# Tuning a nanobody against leucine-rich repeat-containing protein 20

The starting design is a nanobody (VHH) that sits against a surface made mostly of loops on its target, leucine-rich repeat-containing protein 20.

Starting design: EVQLAESGGGLVEPGGSLRLSCAASGRINSTYVLGWGRQAPGKQRELVATIDFDGGTNYVDSVKGRFTISRDNAKNTVYLQMNSLKPEDTAVYYCNALDILSTRSNGNSWGQGTQVTVSS

Target: MQRRMGEAVARVARRVNETVESQSDTLELNLEGNLLHCLPQELGSLLYLRTINLAHNKFQHFPEPLAAAPALESINLEGNEIAEVPTEALATMSSLRSLNLRANPVCPAVRLLVRPLVPFELLLSPEGNVPTA

Modelled complex:
Amino acid sequence: MQRRMGEAVARVARRVNETVESQSDTLELNLEGNLLHCLPQELGSLLYLRTINLAHNKFQHFPEPLAAAPALESINLEGNEIAEVPTEALATMSSLRSLNLRANPVCPAVRLLVRPLVPFELLLSPEGNVPTA
Amino acid sequence: EVQLAESGGGLVEPGGSLRLSCAASGRINSTYVLGWGRQAPGKQRELVATIDFDGGTNYVDSVKGRFTISRDNAKNTVYLQMNSLKPEDTAVYYCNALDILSTRSNGNSWGQGTQVTVSS
Repeated sequence: MQRRMGEAVARVARRVNETVESQSDTLELNLEGNLLHCLPQELGSLLYLRTINLAHNKFQHFPEPLAAAPALESINLEGNEIAEVPTEALATMSSLRSLNLRANPVCPAVRLLVRPLVPFELLLSPEGNVPTA
Repeated sequence: EVQLAESGGGLVEPGGSLRLSCAASGRINSTYVLGWGRQAPGKQRELVATIDFDGGTNYVDSVKGRFTISRDNAKNTVYLQMNSLKPEDTAVYYCNALDILSTRSNGNSWGQGTQVTVSS
């Protein structure tokens, strides 16, 4: 995962110019149900992206490129395989208003510890309904 | 934009194998995820396997361990090796290309499909 992201840095600058001419005003992406497990680092080049739907994919970790999207307000990761709330990455995302992690294998005890620590809406599965991987 | 052409479908007995191929034309770069979907009669099309630009793969549970997706970047081709086929695998199989960063044209391109029939 890290190797793919690091090698794309120089290419991202050139692609940002080309993408900006054709896709620079993208506000919403719907990628639900695509068997995805990672995102390209170039996601950060979508300067106006506010909403991304990644529900029902195969993410096992919070997709790090989401933290590079500067205007991102709403992330739907329902029905993935994420076990940890990514508090460090979330702390850098000043525009974020909502993160939906329902139907992910987040430990129920984490719900009590993390929800008071974030300034945005964090949706988790209720206790007793946490899916197994 | 991206054009996809499938081949390799056919009739096969339960427990048999088939290999599907998909020739892609057009521009495929590192933001694309390639895949295979299928549509059984009277059902909605479902994605069954994906492969990203660096070779990472994912499968739905119903085919995991039996199907293998692979790609040949030099030939711009994606493959689906289907082993231990069951009657439930009977469907039209479609090649798929998804540009993660594009919302124009819905980001998804689908081929015309190739029929796979598993019956005794």

All structures and binding effects here are computed, not measured. Numbering is sequential along each chain rather than by an antibody scheme, and residues belong to the binder unless marked as the target's.

In CDR1, Ser30 hydrogen-bonds to target Glu42, Thr31 rests against target Pro40 and Glu42, and Val33 meets target Leu36. In CDR2, Thr50 and Asn58 hydrogen-bond to the backbone of target Leu35, while Asp52 and Asn58 bond to target His37. Framework Leu47 and Val60 also lie against target Leu35. In CDR3, Leu98 contacts target Leu31 and Asn34, Ile100 and Leu101 converge on target Pro40, and Thr103 meets target Leu29.

## Variant 1

What happens to binding in the N58D/R104K variant?

Prediction: It likely goes up. Asp58 gives up the backbone bond to target Leu35 but keeps the bond to target His37, and Asp61 gains a salt bridge with target Lys58. Added negative charge may suit that lysine. Position 104 makes no lasting contact before or after, though the two effects are not separated. This becomes the working design.

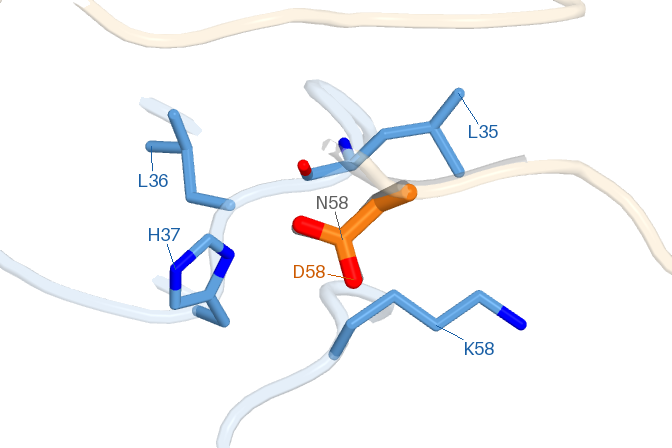
N58D beside target Leu35, His37 and Lys58, with the old side chain gray, the new one orange and target residues blue. The close-ups each come from a single predicted structure, whose polar contacts are dashed; the text follows the consensus of the predictions, so the two can differ.

## Variant 2

Is T31S expected to bind better than the working design, worse, or the same?

Prediction: Worse. Thr31 nestles against target Pro40 and Glu42, whereas serine only grazes the proline. Threonine's methyl group probably supplies useful packing.

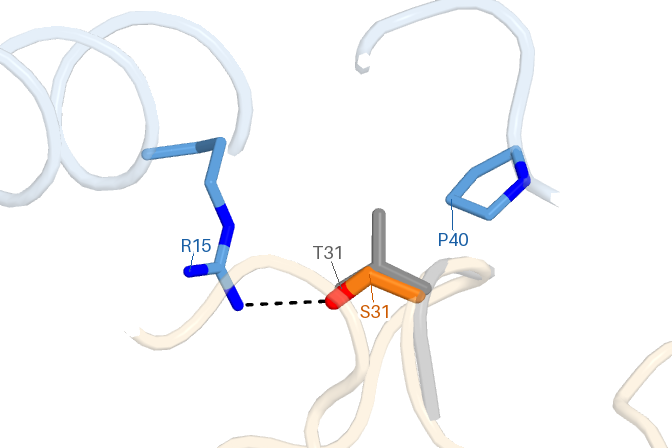
T31S near target Arg15 and Pro40, with the old binder laid onto the new pose.

## Variant 3

Would one anticipate D58N/T103R to bind less well than the working design?

Prediction: Yes, weaker binding is anticipated. Asn58 regains its backbone bond to target Leu35, but the salt bridge from Asp61 to target Lys58 disappears. Thr103, which now rests on target Thr26, becomes an arginine that merely brushes target Val20, Gln23 and Thr26. Either mutation could be responsible.

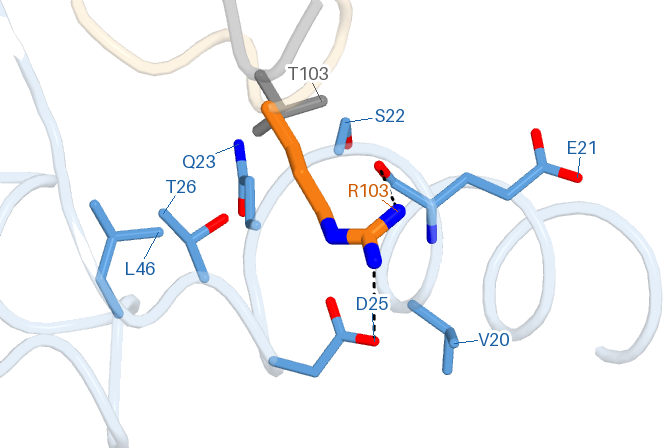
T103R near target Val20, Gln23 and Thr26.

## Variant 4

If T31R is introduced, does predicted binding go down?

Prediction: Yes, it drops. Arginine keeps contact with target Pro40 but loses target Glu42, despite their opposite charges. Fit appears to matter more here than charge.

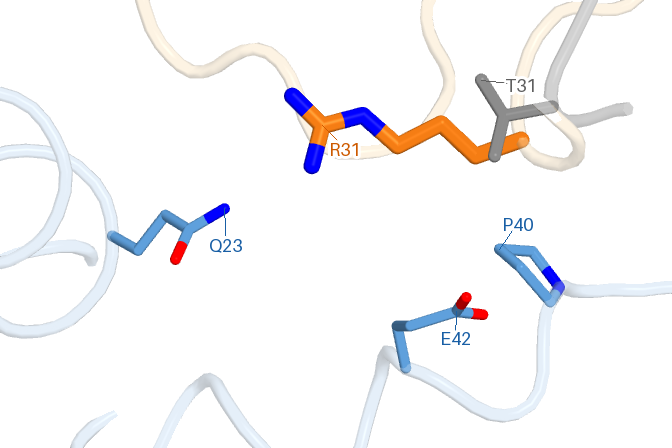
T31R beside target Gln23, Pro40 and Glu42.

## Variant 5

Is T31F expected to be deleterious to binding?

Prediction: Yes, severely. The variant cannot be placed reliably on the target, so its contacts are unknown. An aromatic ring may be too bulky where threonine meets target Pro40 and Glu42.

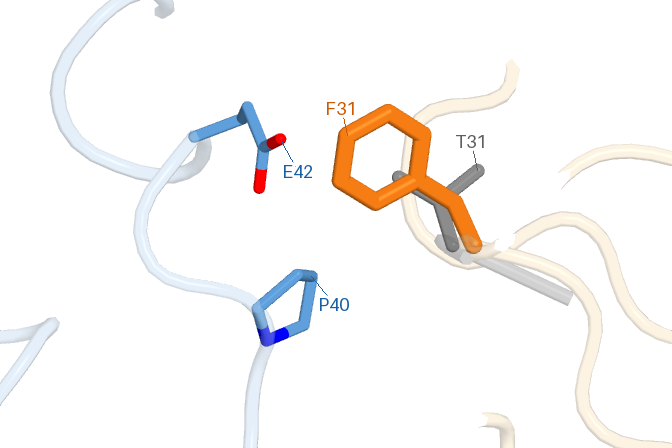
T31F laid onto the earlier design's pose, beside target Pro40 and Glu42.

## Variant 6

What happens to binding with Y59P/T103V?

Prediction: It likely falls sharply. Beforehand, Tyr59 skims target Leu35 and Lys58 and Thr103 meets target Thr26; afterward, no dependable pose emerges. Valine is close to threonine in shape, while proline could distort the backbone beside Asp58, but neither is tested alone.

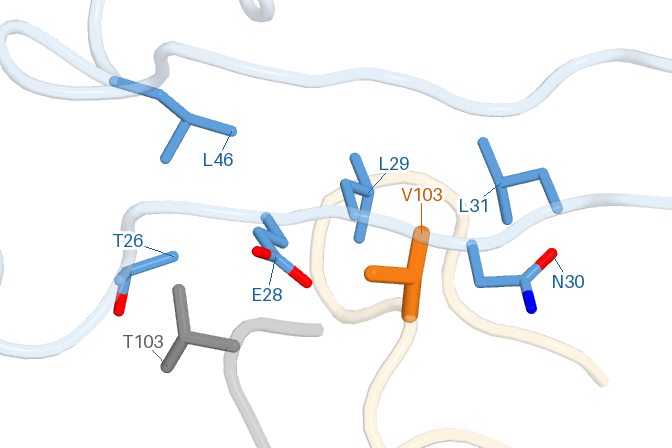
T103V laid onto the earlier design's pose, near target Thr26, Leu29 and Leu46.

## Variant 7

Should T57V/L98Y be expected to bind better than the working design, worse, or the same?

Prediction: Far worse. Thr57 lightly touches target His37 and Leu98 lies against target Asn34, but the variant's placement is uncertain. Tyrosine might crowd the interface, or losing the Thr57 hydroxyl might unsettle CDR2.

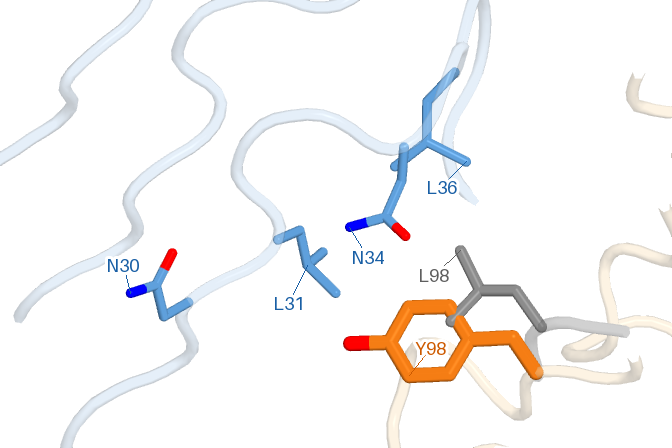
L98Y near target Leu31, Asn34 and Leu36.

## Variant 8

Would one anticipate weaker binding from V33N?

Prediction: No, comparable binding is anticipated. Valine's packing against target Leu36 gives way to glancing contacts with target Leu35 and Leu36. This suggests that the position tolerates a polar residue of similar size. The working design keeps Val33.

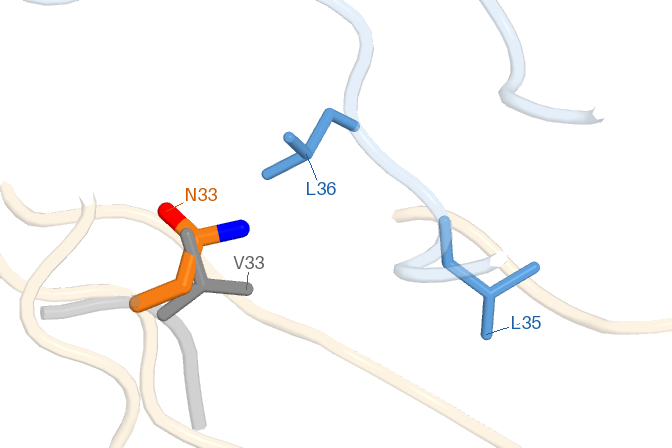
V33N beside target Leu35 and Leu36.

## Variant 9

Does introducing S30Q/T103Y lower predicted binding?

Prediction: Yes, it drops steeply. In the working design, Ser30 only grazes target Glu42 and Thr103 sits against target Thr26. Both replacements are larger, so crowding is plausible, but without a trustworthy pose the cause stays open.

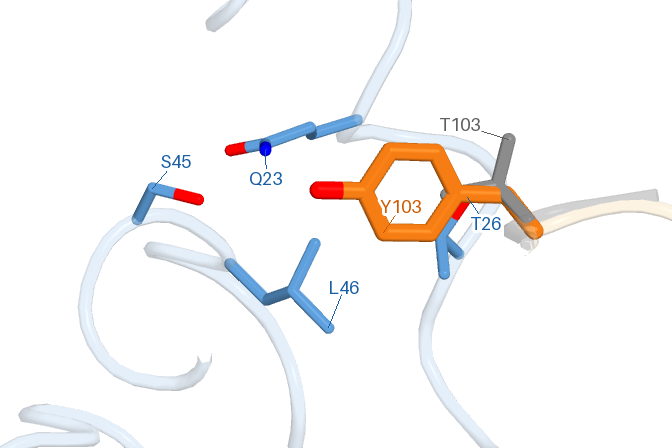
T103Y laid onto the earlier design's pose, near target Gln23, Thr26 and Leu46.

## Variant 10

Is I100P predicted to harm binding?

Prediction: Yes, it is strongly deleterious. Ile100 presses against target Pro40, and the variant finds no convincing position. Proline shortens the hydrophobic reach and restricts the backbone, either of which could disrupt the fit of CDR3.

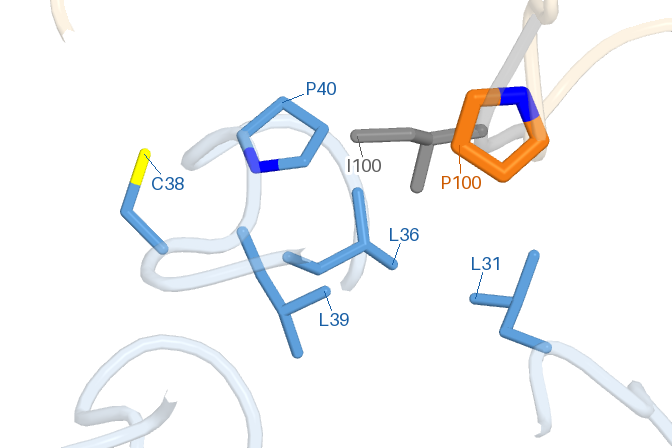
I100P laid onto the earlier design's pose, near target Leu36, Leu39 and Pro40.

## Variant 11

What happens to binding in the Y59G/L101E variant?

Prediction: It likely goes far down. Leu101 normally lies across target Pro40, Glu42 and Leu43, where glutamate would bring negative charge to a partly greasy, already acidic patch. Glycine also removes Tyr59's light contacts and may loosen the backbone. With the new pose unresolved, both explanations remain inferences.

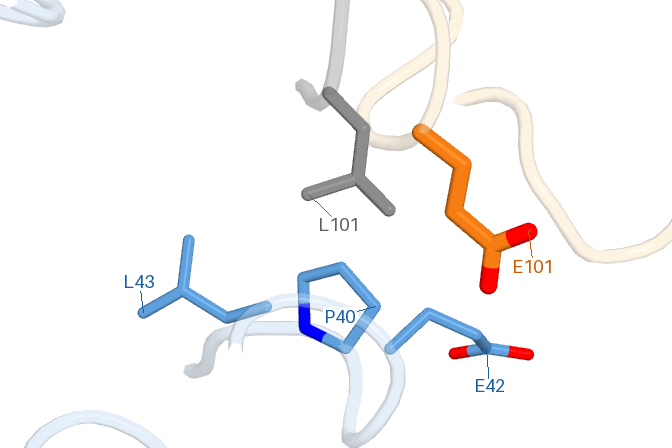
L101E laid onto the earlier design's pose, beside target Pro40, Glu42 and Leu43.

## Variant 12

Is predicted binding better, worse or the same with L101Q/S102L?

Prediction: Much worse. Glutamine puts a polar amide in place of the leucine that covers target Pro40 and Leu43, while Ser102, which skims target Leu29, becomes bulkier. No reliable arrangement emerges. Lost hydrophobic packing at 101 would fit this variant and the previous one, though neither isolates it.

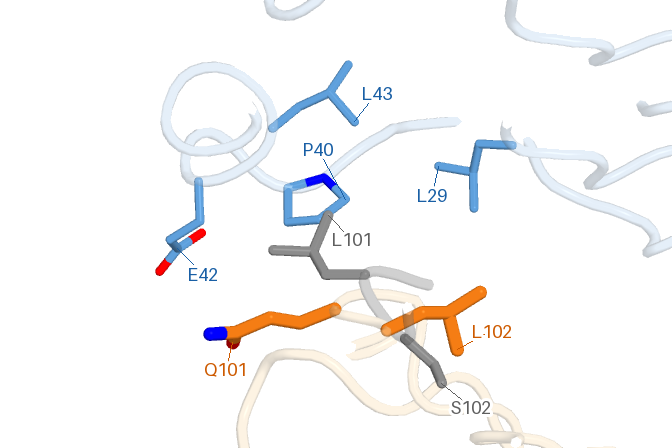
L101Q/S102L laid onto the earlier design's pose, near target Leu29, Pro40, Glu42 and Leu43.

## Variant 13

Would one anticipate T103A to bind less well than the working design?

Prediction: No; one would anticipate better binding. Alanine touches target Thr26 more lightly than threonine does, so contacts do not explain the gain. A small residue may let CDR3 settle more easily, consistent with the poorer double mutants carrying arginine, valine or tyrosine here. T103A joins the working design.

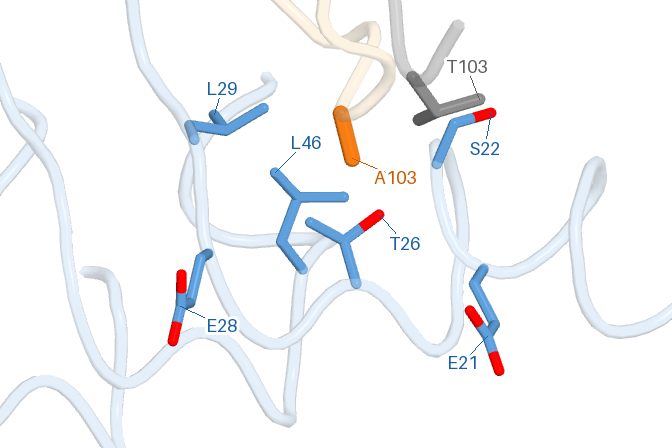
T103A near target Thr26, Leu29 and Leu46.

## Variant 14

If D52S is introduced, is binding expected to go down?

Prediction: Yes, it drops greatly. Asp52 hydrogen-bonds to target His37, and the serine variant has no well-defined placement. Serine is shorter and uncharged, so it probably cannot replace the carboxylate as the histidine's partner.

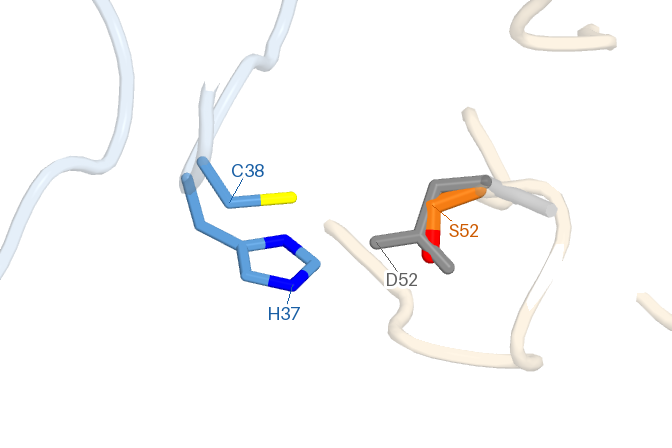
D52S laid onto the earlier design's pose, beside target His37 and Cys38.

## Variant 15

Is D52S/S105G deleterious to predicted binding?

Prediction: Yes, highly deleterious. The aspartate facing target His37 is again removed, and the pose is again uncertain. Ser105 has no persistent target contact, and any flexibility glycine adds fails to compensate for D52S.

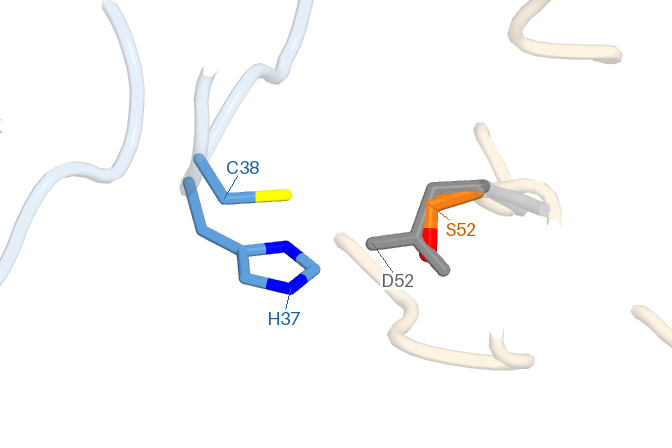
D52S from the double mutant, laid onto the earlier design's pose beside target His37 and Cys38.

## Variant 16

What happens to binding with D58M/I100M?

Prediction: It likely goes up. Met58 loses the hydrogen bond to target His37 but still lies against target Leu35, His37 and Lys58. Met100 keeps target Pro40 and also reaches target Leu39. Flexible hydrophobic side chains may mould well to this loop, although neither mutation can take the credit alone. Both enter the working design.

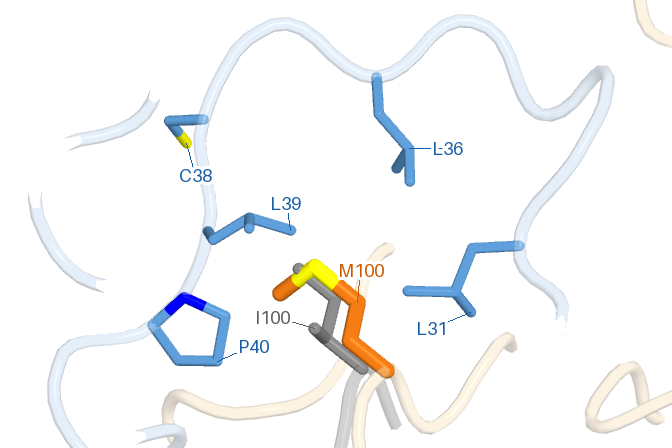
I100M near target Leu36, Leu39 and Pro40.

## Variant 17

Is S30Q/L101I expected to bind better than the working design, worse, or the same?

Prediction: About the same. Ser30 at this stage hydrogen-bonds to target Glu42; glutamine keeps that bond and adds packing. Ile101 retains target Glu42 and Leu43 but trades target Pro40 for target Leu46. The tolerance of Gln30 here points tentatively to T103Y as the problem in variant 9. Neither mutation is carried forward.

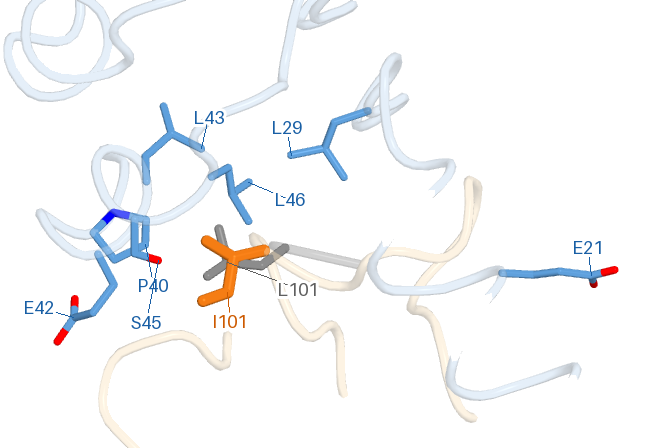
L101I near target Pro40, Glu42, Leu43 and Leu46.

## The final design and what the target wants

The best design is variant 16, carrying N58M/I100M/T103A/R104K relative to the start. Its predicted binding is far better than the starting design's, and its modelled interface is moderately confident.

Final design: EVQLAESGGGLVEPGGSLRLSCAASGRINSTYVLGWGRQAPGKQRELVATIDFDGGTMYVDSVKGRFTISRDNAKNTVYLQMNSLKPEDTAVYYCNALDMLSAKSNGNSWGQGTQVTVSS

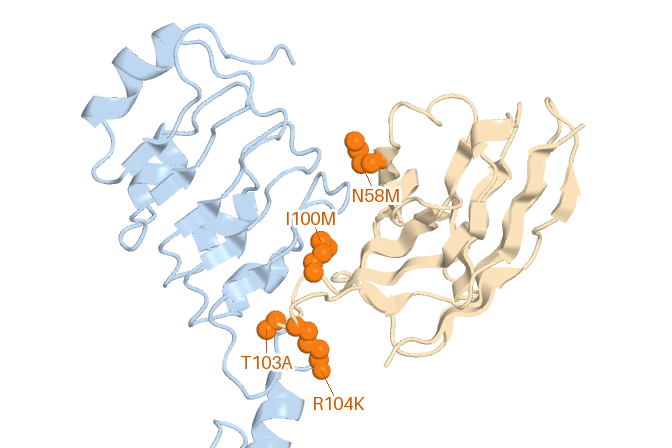
The final complex, with the target pale blue, the binder pale orange and side chains that differ from the start as orange spheres.

The predictions favor hydrophobic coverage of the target from Leu35 to Leu43, supported by a few polar contacts. Methionines at binder positions 58 and 100 do well together, and position 101 appears to suit leucine or isoleucine. Single mutations support aspartate at 52 facing target His37, threonine at 31 against target Pro40 and Glu42, and a small alanine at 103 beside target Thr26. Leu47, Thr50 and Val60 stay around target Leu35 but are untested, and Leu98 covers target Leu31, Asn34 and Leu36. Positions 30 and 33 allow some variation.

The predictions disfavor serine at 52, proline at 100, and either shrinking or enlarging Thr31. Less certainly, because the evidence comes from paired mutations, they also argue against polar or acidic residues at 101, added bulk at 98, 102 or 103, and proline or glycine at 59.